Biochemist: The target is a DUF1064 domain-containing protein from Ruminococcus: MQNKYHAKKCRCSHGCKHDSCMEARRCETLHQLEQAGKIACLAVHPKYVLLEPLQLPWRKEKAVTYTADFAYTLPTGDRVVEDVKSDATRREREYVLKRKLFEARFCRNGDAIFFENVGGNGRLCGM

The starting design is a 91-residue minibinder: GGEEQEAEDARKRRRAMRMARRLFRLARRLLRAARGAGARHMARIAQSSVRDLRGILNGDLTLVQLQNQVAEQYVRVLASIRKFRQEQAAQ

The two are predicted to dock like this:
């Protein structure tokens, strides 16, 4: 059995597992760009802490984390964090909340630019 | 069936081409502004985008290739404009 992730998951030629074939194709493209020197420091499935763990008087709250699809550095020096979405998945409540938290923590201070990639109709958030 | 998919792909191609044309205009404006300001590094970045976008507009790309290349230039051009404006404001 060549592929254990039959339902909707794809693997790119670099061995990374992705939630869709669109993500796998994007991964291929970004690796090609890194090899060509057009971007730098490509990370696949980078993880970010959006809210740190909290010790409250009556309970401990776990951290809130977010895993993006990609991160990379542009020739300008800007760090881009990218998530590949469809029109439907970009509206999912959990994603929208985590995106807003990511923007508040990392984009407002200039640490990162968030790119929501919707099939070539993407937008840059937190600018 | 097949006709519905072809119509959707055509709409997506038209949308991506419109974005590419818009990005081309923005990249050329950035190039002119960067040259006028003596921002040589930004001018080189903008010139690279102008060349790449011209190739996208004149090329015979598959829909997937087009969408990916337009996304590339979308990120690069807009981030470059933001960076240029920040640098000019800091002077």
């Amino acid at each position: 059995m060549q592929n254990k992730y039959h339902a909707k998951k794809c693997r790119c030629s670099h061995g990374c597992k992705h939630d869709s074939c669109m993500e796998a194709r994007r991964c291929e493209t970004l690796h090609q760009l890194e090899q060509a020197g057009k971007i730098a420091c490509l990370a696949v499935h980078p993880k970010y802490v959006l809210l740190e763990p909290l010790q409250l008087p009556w309970r401990k709250e776990k951290a809130v984390t977010y895993t993006a699809d990609f991160a990379y550095t542009l020739p300008t020096g800007d760090r881009v964090v990218e998530d590949v979405k469809s029109d439907a998945t970009r509206r999912e409540r959990e994603y929208v909340l985590k995106r807003k938290l990511f923007e508040a923590r990392f984009c407002r201070n200039g640490d990162a630019i968030f790119f929501e990639n919707v099939g070539g109709n993407g937008r840059l958030c937190g600018m | 069936g097949g006709e519905e998919q072809e119509a959707e792909d055509a709409r997506k191609r038209r949308r991506a081409m419109r974005m590419a044309r818009r990005l081309f205009r923005l990249a050329r404006r950035l190039l002119r502004a960067a040259r006028g300001a003596g921002a040589r590094h930004m001018a080189r970045i903008a010139q690279s985008s102008v060349r790449d976008l011209r190739g996208i507009l004149n090329g015979d790309l598959t829909l997937v290739q087009l969408q990916n290349q337009v996304a590339e230039q979308y990120v690069r051009v807009l981030a470059s404009i933001r960076k240029f404006r920040q640098e000019q404001a800091a002077q």

Where do they meet?

Structural biologist: The binder's third helix lies across target strands bearing Leu74, Val80, Phe115 and Leu124, and reaches a target helix at Arg26, Thr29 and Leu33. Its second helix meets target loop residues Lys38, Pro75 and Thr76. All these structures are computed, and the outcomes are likewise predictions rather than measurements. Each variant is compared with the parent sequence, meaning the best design so far.

Biochemist: What does A79M do?

Structural biologist: Binder Ala79, on helix 3, grazes target Leu74, Asp78 and Ile113. The variant scores far below the parent sequence. It has no reliable modelled placement, and there is probably too little room for methionine.

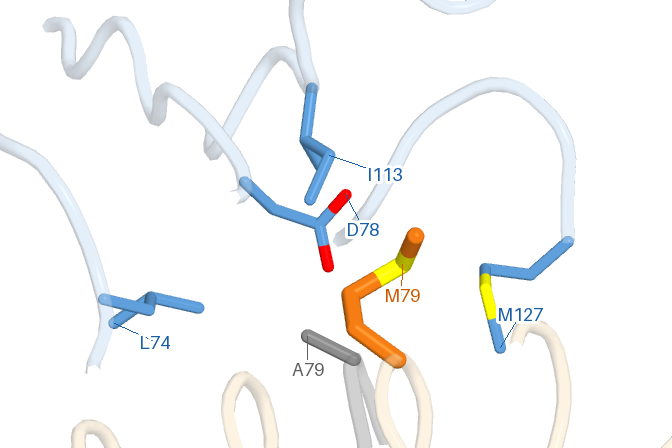
A79M beside target Leu74, Asp78 and Ile113, with the old side chain gray, the new one orange and target residues blue. Dashes in these pictures mark polar contacts in a single prediction; the text follows the consensus of the predictions, so the two can differ.

Biochemist: And K83N, a turn further along?

Structural biologist: Binder Lys83 rests against target Thr76. Asparagine scores below it. The new contacts are uncertain, but the shorter side chain may fail to reach that loop.

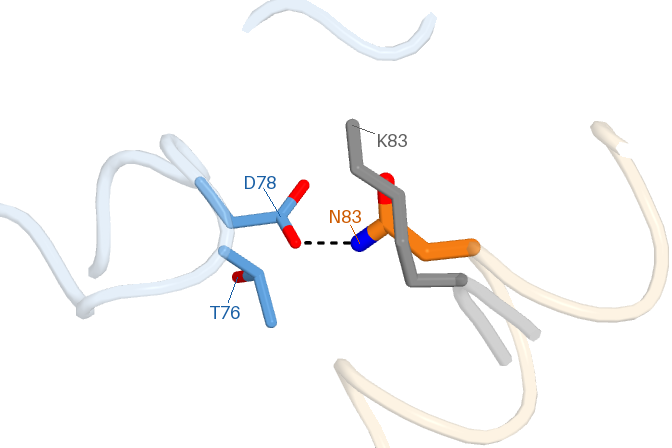
K83N with target Thr76 and Asp78.

Biochemist: What about Y74L?

Structural biologist: Binder Tyr74, on helix 3, lies against target Phe115, Gly122, Arg123 and Leu124, hydrogen bonding to the backbone of Gly122 and Leu124. The variant scores about level with the parent sequence, so tyrosine stays. Leucine keeps only the Phe115 contact, suggesting that this hydrophobic packing matters more than the hydrogen bonds.

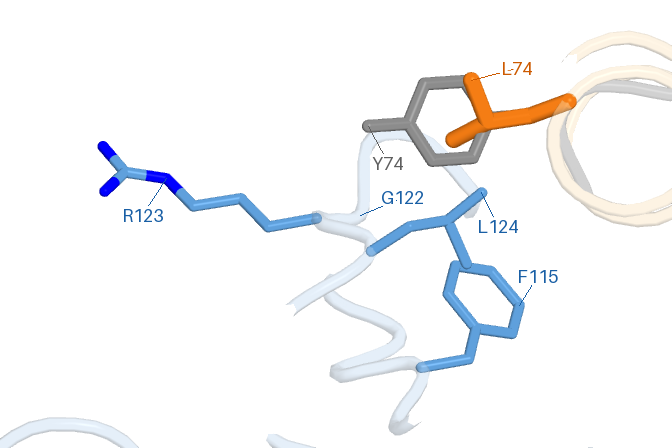
Y74L with target Phe115, Gly122, Arg123 and Leu124.

Biochemist: How does S80L fare?

Structural biologist: Binder Ser80, also on helix 3, just brushes target Thr76. With leucine, the design scores far below the parent sequence and cannot be placed with confidence. The added bulk may crowd the loop.

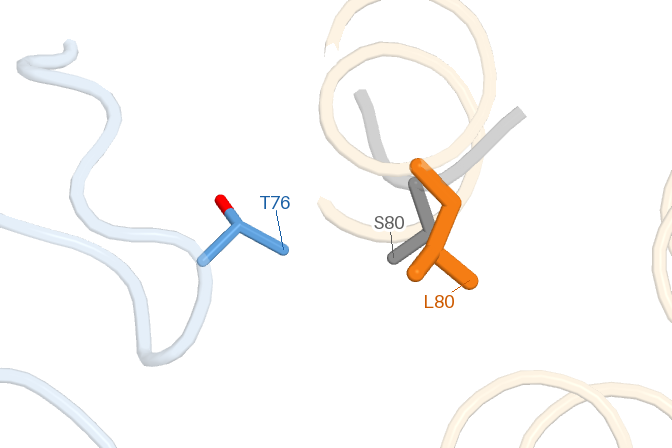
S80L beside target Thr76.

Biochemist: What happens with R76Q and A79D together?

Structural biologist: On helix 3, binder Arg76 sits near the similarly charged target Lys38, while Ala79 skims target Leu74, Asp78 and Ile113. The pair scores far below the parent sequence, with no dependable arrangement. I suspect the cost of putting aspartate among hydrophobic residues and beside target Asp78, though the edits aren't separated.

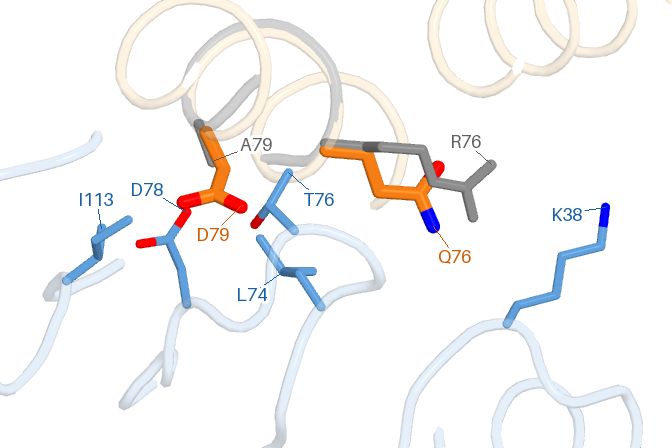
R76Q and A79D laid onto the parent pose, near target Lys38, Leu74, Asp78 and Ile113.

Biochemist: And A71L?

Structural biologist: Binder Ala71, on helix 3, contacts target Phe115. This variant scores far above the parent sequence and takes its place. Leucine reaches both Phe115 and Gly120 of the target, probably filling space that alanine leaves open. Elsewhere, binder Glu72 gains a salt bridge to target Lys38 and binder Arg76 a hydrogen bond to its backbone, while binder Gln67 loses its packing against target Gly119.

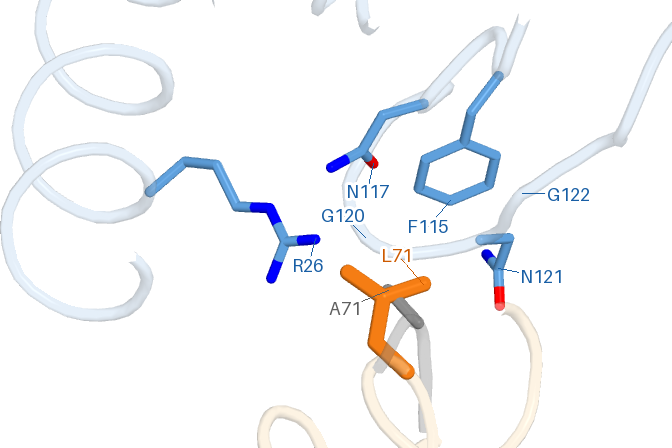
A71L with target Arg26, Phe115 and Gly120.

Biochemist: What about I45S with E72D?

Structural biologist: Binder Ile45, on helix 2, covers target Pro75 and Thr76. Binder Glu72, on helix 3, touches target Leu33 and pairs with Lys38. Together the edits score far below the parent sequence, leaving the docking unclear. Serine offers less hydrophobic surface and aspartate less reach, so either could be responsible.

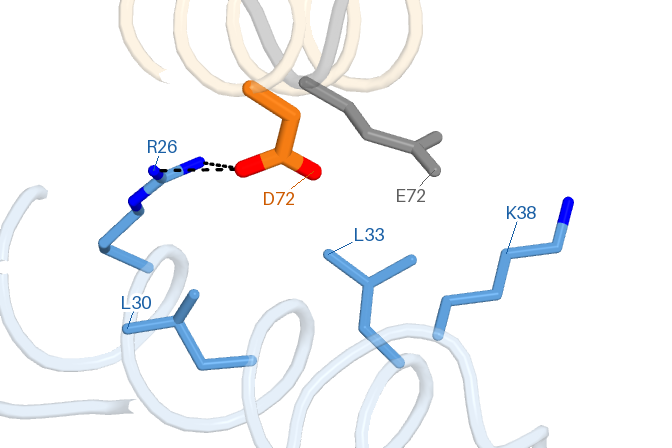
E72D with target Arg26, Leu33 and Lys38.

Biochemist: What does R82E do?

Structural biologist: Binder Arg82, on helix 3, forms a salt bridge with target Asp78 in this parent and leans on target Ile113 and Met127. Glutamate scores far below arginine. No trustworthy pose emerges, but reversing the charge likely turns attraction to Asp78 into repulsion.

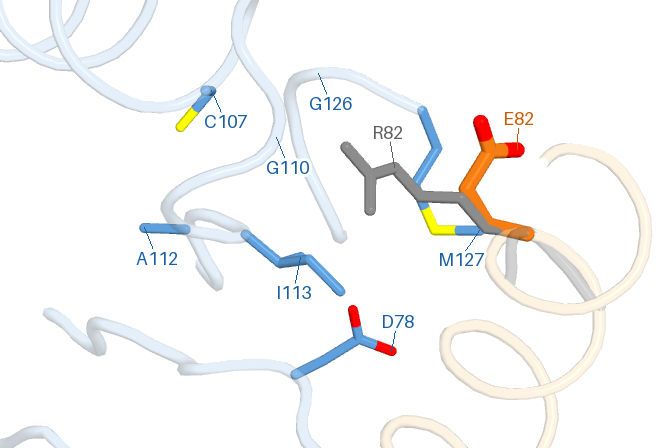
R82E laid onto the parent pose, near target Asp78, Ile113 and Met127.

Biochemist: And M42G, on helix 2?

Structural biologist: Binder Met42 makes only glancing contact with target Thr76. The variant scores far below the parent sequence and has no settled placement. So light a contact doesn't explain that. Glycine may destabilize the helix or the binder's own packing.

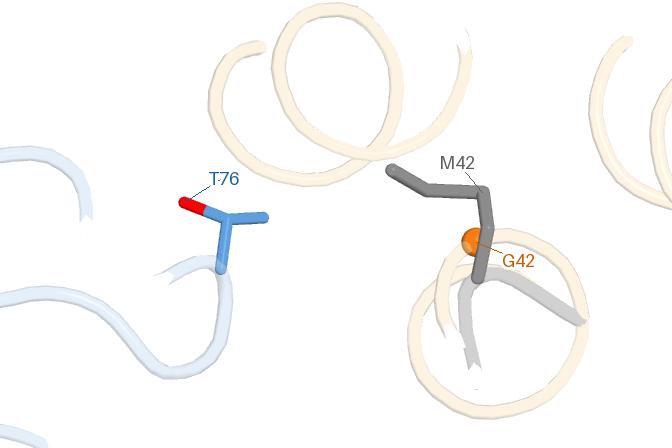
M42G laid onto the parent pose, beside target Thr76.

Biochemist: How about R76Y?

Structural biologist: Binder Arg76 hydrogen bonds to the backbone of target Lys38. Tyrosine here scores below the parent sequence. It keeps that bond and adds contact with target Leu74, but binder Ile45 loses its packing against target Pro75. Accommodating the ring may shift helix 2 away from that loop.

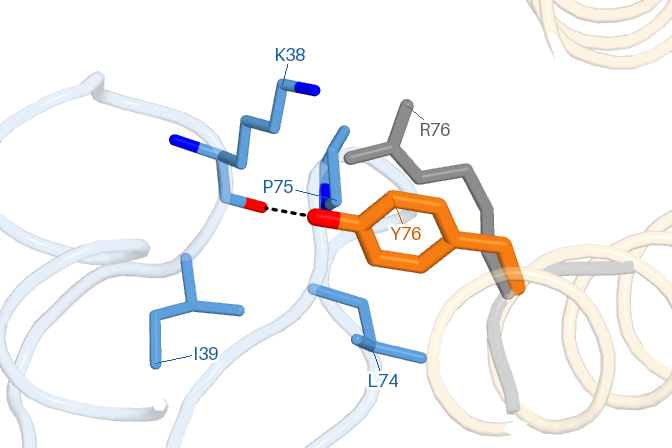
R76Y with target Lys38, Leu74 and Pro75.

Biochemist: What happens with K83H?

Structural biologist: Binder Lys83 still rests on target Thr76. Histidine scores above it, and this variant becomes the parent sequence. The ring keeps the Thr76 contact and also meets target Asp78, hydrogen bonding to it. It seems to combine packing and polar contact in a way that neither lysine nor asparagine manages here.

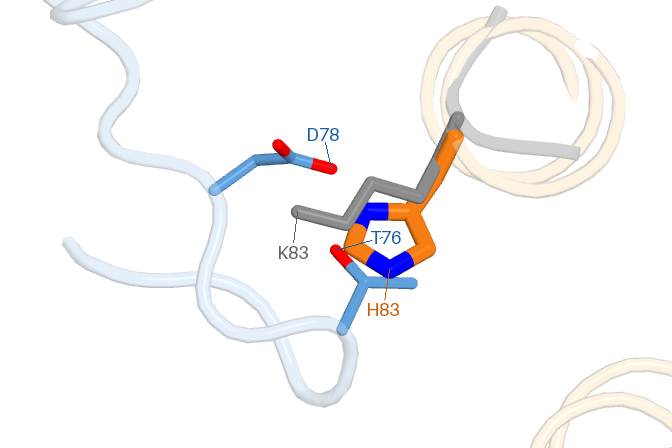
K83H with target Thr76 and Asp78.

Biochemist: And V64D with R76L?

Structural biologist: Binder Val64, early in helix 3, has no consistent target contact, and Arg76 now only grazes target Lys38. The pair scores above the parent sequence, so both edits carry forward. Binder Asp64 brushes target Arg25, and Leu76 settles against target Pro75. The gain could come from that packing, from removing a positive charge near Lys38, or from adding a negative one near Arg25. Neither edit can take the credit alone.

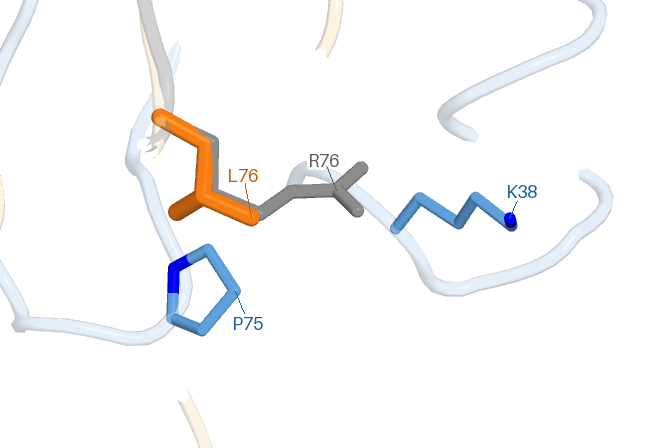
R76L with target Lys38 and Pro75.

Biochemist: What does A79E do?

Structural biologist: Binder Ala79 lightly touches target Leu74, Asp78, Ile113 and Leu124. The variant scores far below the parent sequence, without a convincing pose. Taken with methionine and aspartate, this suggests a tight space, where a negative charge near Asp78 may add to the cost.

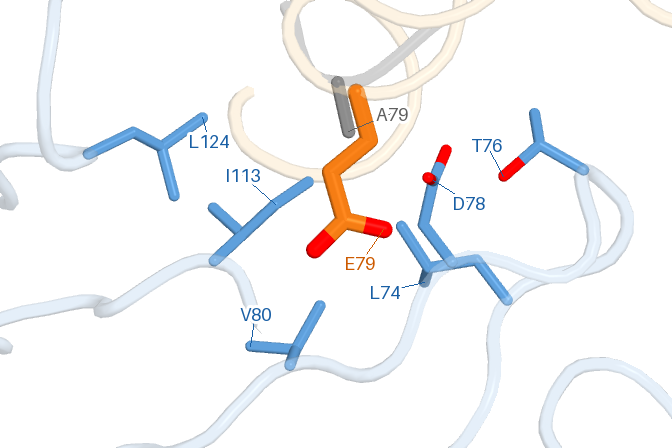
A79E laid onto the parent pose, among target Leu74, Asp78, Ile113 and Leu124.

Biochemist: How do N68M and E72K fare?

Structural biologist: Binder Asn68, on helix 3, skims target Thr29, while Glu72 contacts target Leu33 and pairs with Lys38. This combination scores far below the parent sequence, and its contacts are unresolved. Lysine facing target Lys38 would replace a salt bridge with repulsion, a plausible cause, although methionine may contribute.

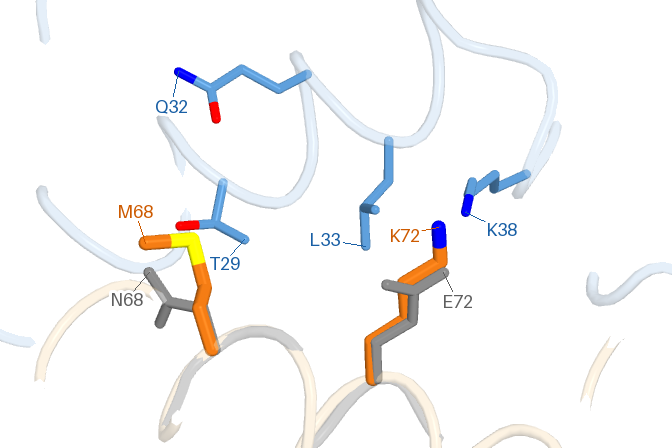
N68M and E72K laid onto the parent pose, near target Thr29, Leu33 and Lys38.

Biochemist: What about H41I with H83L?

Structural biologist: Binder His41, on helix 2, hydrogen bonds to the backbone of target Pro75. Binder His83 touches target Thr76 and bonds to Asp78. Replacing both scores far below the parent sequence and gives no reliable complex. Neither new side chain can hydrogen bond, so either loss might account for it.

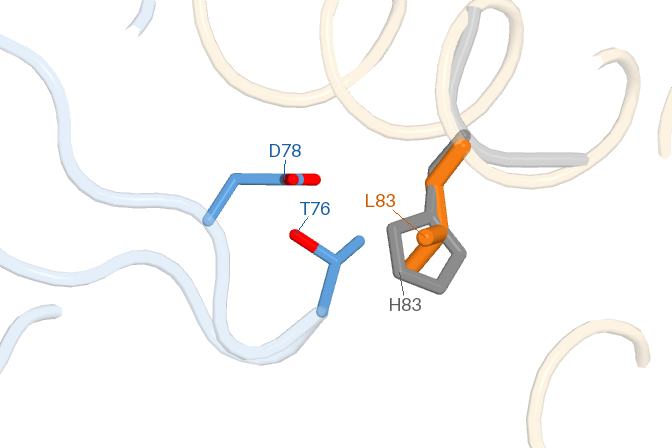
H83L laid onto the parent pose, beside target Thr76 and Asp78.

Biochemist: And D52E with H83E?

Structural biologist: Binder Asp52, on helix 2, forms a salt bridge with target Lys38, and His83 holds its contacts with target Thr76 and Asp78. The variant scores far below the parent sequence. Binder Glu52 preserves the bridge, whereas Glu83 brings a negative charge close to target Asp78, making H83E the likelier cause.

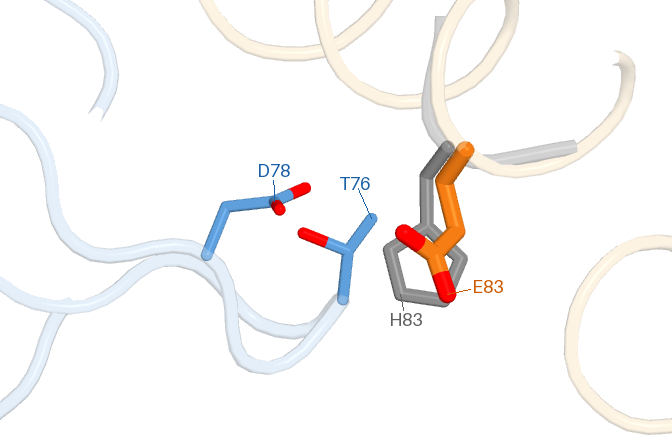
H83E with target Thr76 and Asp78.

Biochemist: What happens with L71A and Y74F?

Structural biologist: Binder Leu71 lies against target Arg26, Phe115 and Gly120. Binder Tyr74 contacts target Phe115, Gly122 and Leu124, bonding to the Gly122 backbone. The pair scores below the parent sequence.

Alanine still touches Phe115 and Gly120, adding a hydrogen bond between its backbone and that of Gly120, but loses Arg26. Phenylalanine keeps tyrosine's packing and adds target Arg123, without the hydrogen bond. Binder Met19, Asp64 and Gln67 gain packing with target Asn121, Arg25 and Gly119, respectively, while binder Glu72 loses its salt bridge. Given the single edits at these positions, losing leucine probably matters more.

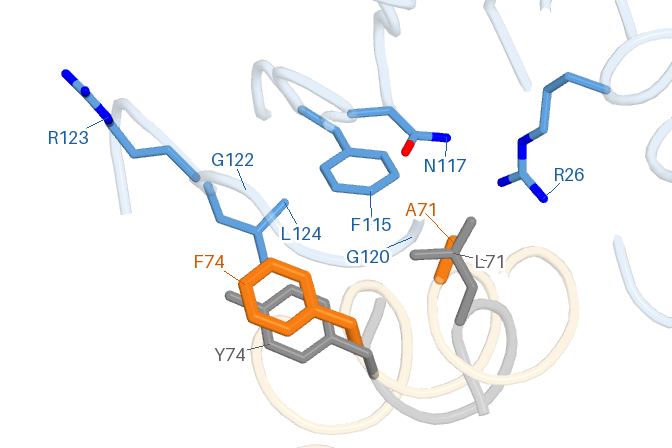
L71A and Y74F with target Arg26, Phe115, Gly120, Gly122 and Leu124.

Biochemist: Which design is best overall?

Structural biologist: The one carrying V64D, A71L, R76L and K83H. It scores far above the starting design, and its interface is predicted with confidence: GGEEQEAEDARKRRRAMRMARRLFRLARRLLRAARGAGARHMARIAQSSVRDLRGILNGDLTLDQLQNQVLEQYVLVLASIRHFRQEQAAQ

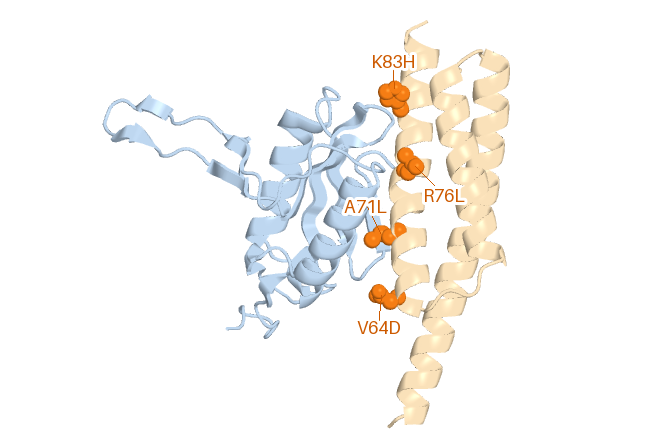
The final complex, with the target pale blue, the binder pale orange and side chains that differ from the start as orange spheres.

Biochemist: What does this target want from a binder?

Structural biologist: The predictions favor a hydrophobic face on helix 3. Binder Leu71, Tyr74 and Val75 gather around target Phe115, with leucine strongly preferred to alanine at 71 and tolerated at 74 in the starting design. Binder Leu78 and Arg82 cover target Met127. Binder Ile45 and Leu76 meet target Pro75, though the support for Leu76 comes only alongside Asp64.

Around that face, they favor complementary polar groups: acidic residues at binder 52 and 72 for target Lys38, histidine at 83 and arginine at 82 near target Asp78, and possibly a hydrogen bond donor at 41 for the target Pro75 backbone. They favor keeping binder 79 and 80 small, and avoiding glycine at 42, tyrosine at 76, a positive charge at 72, and negative charges at 79, 82 or 83.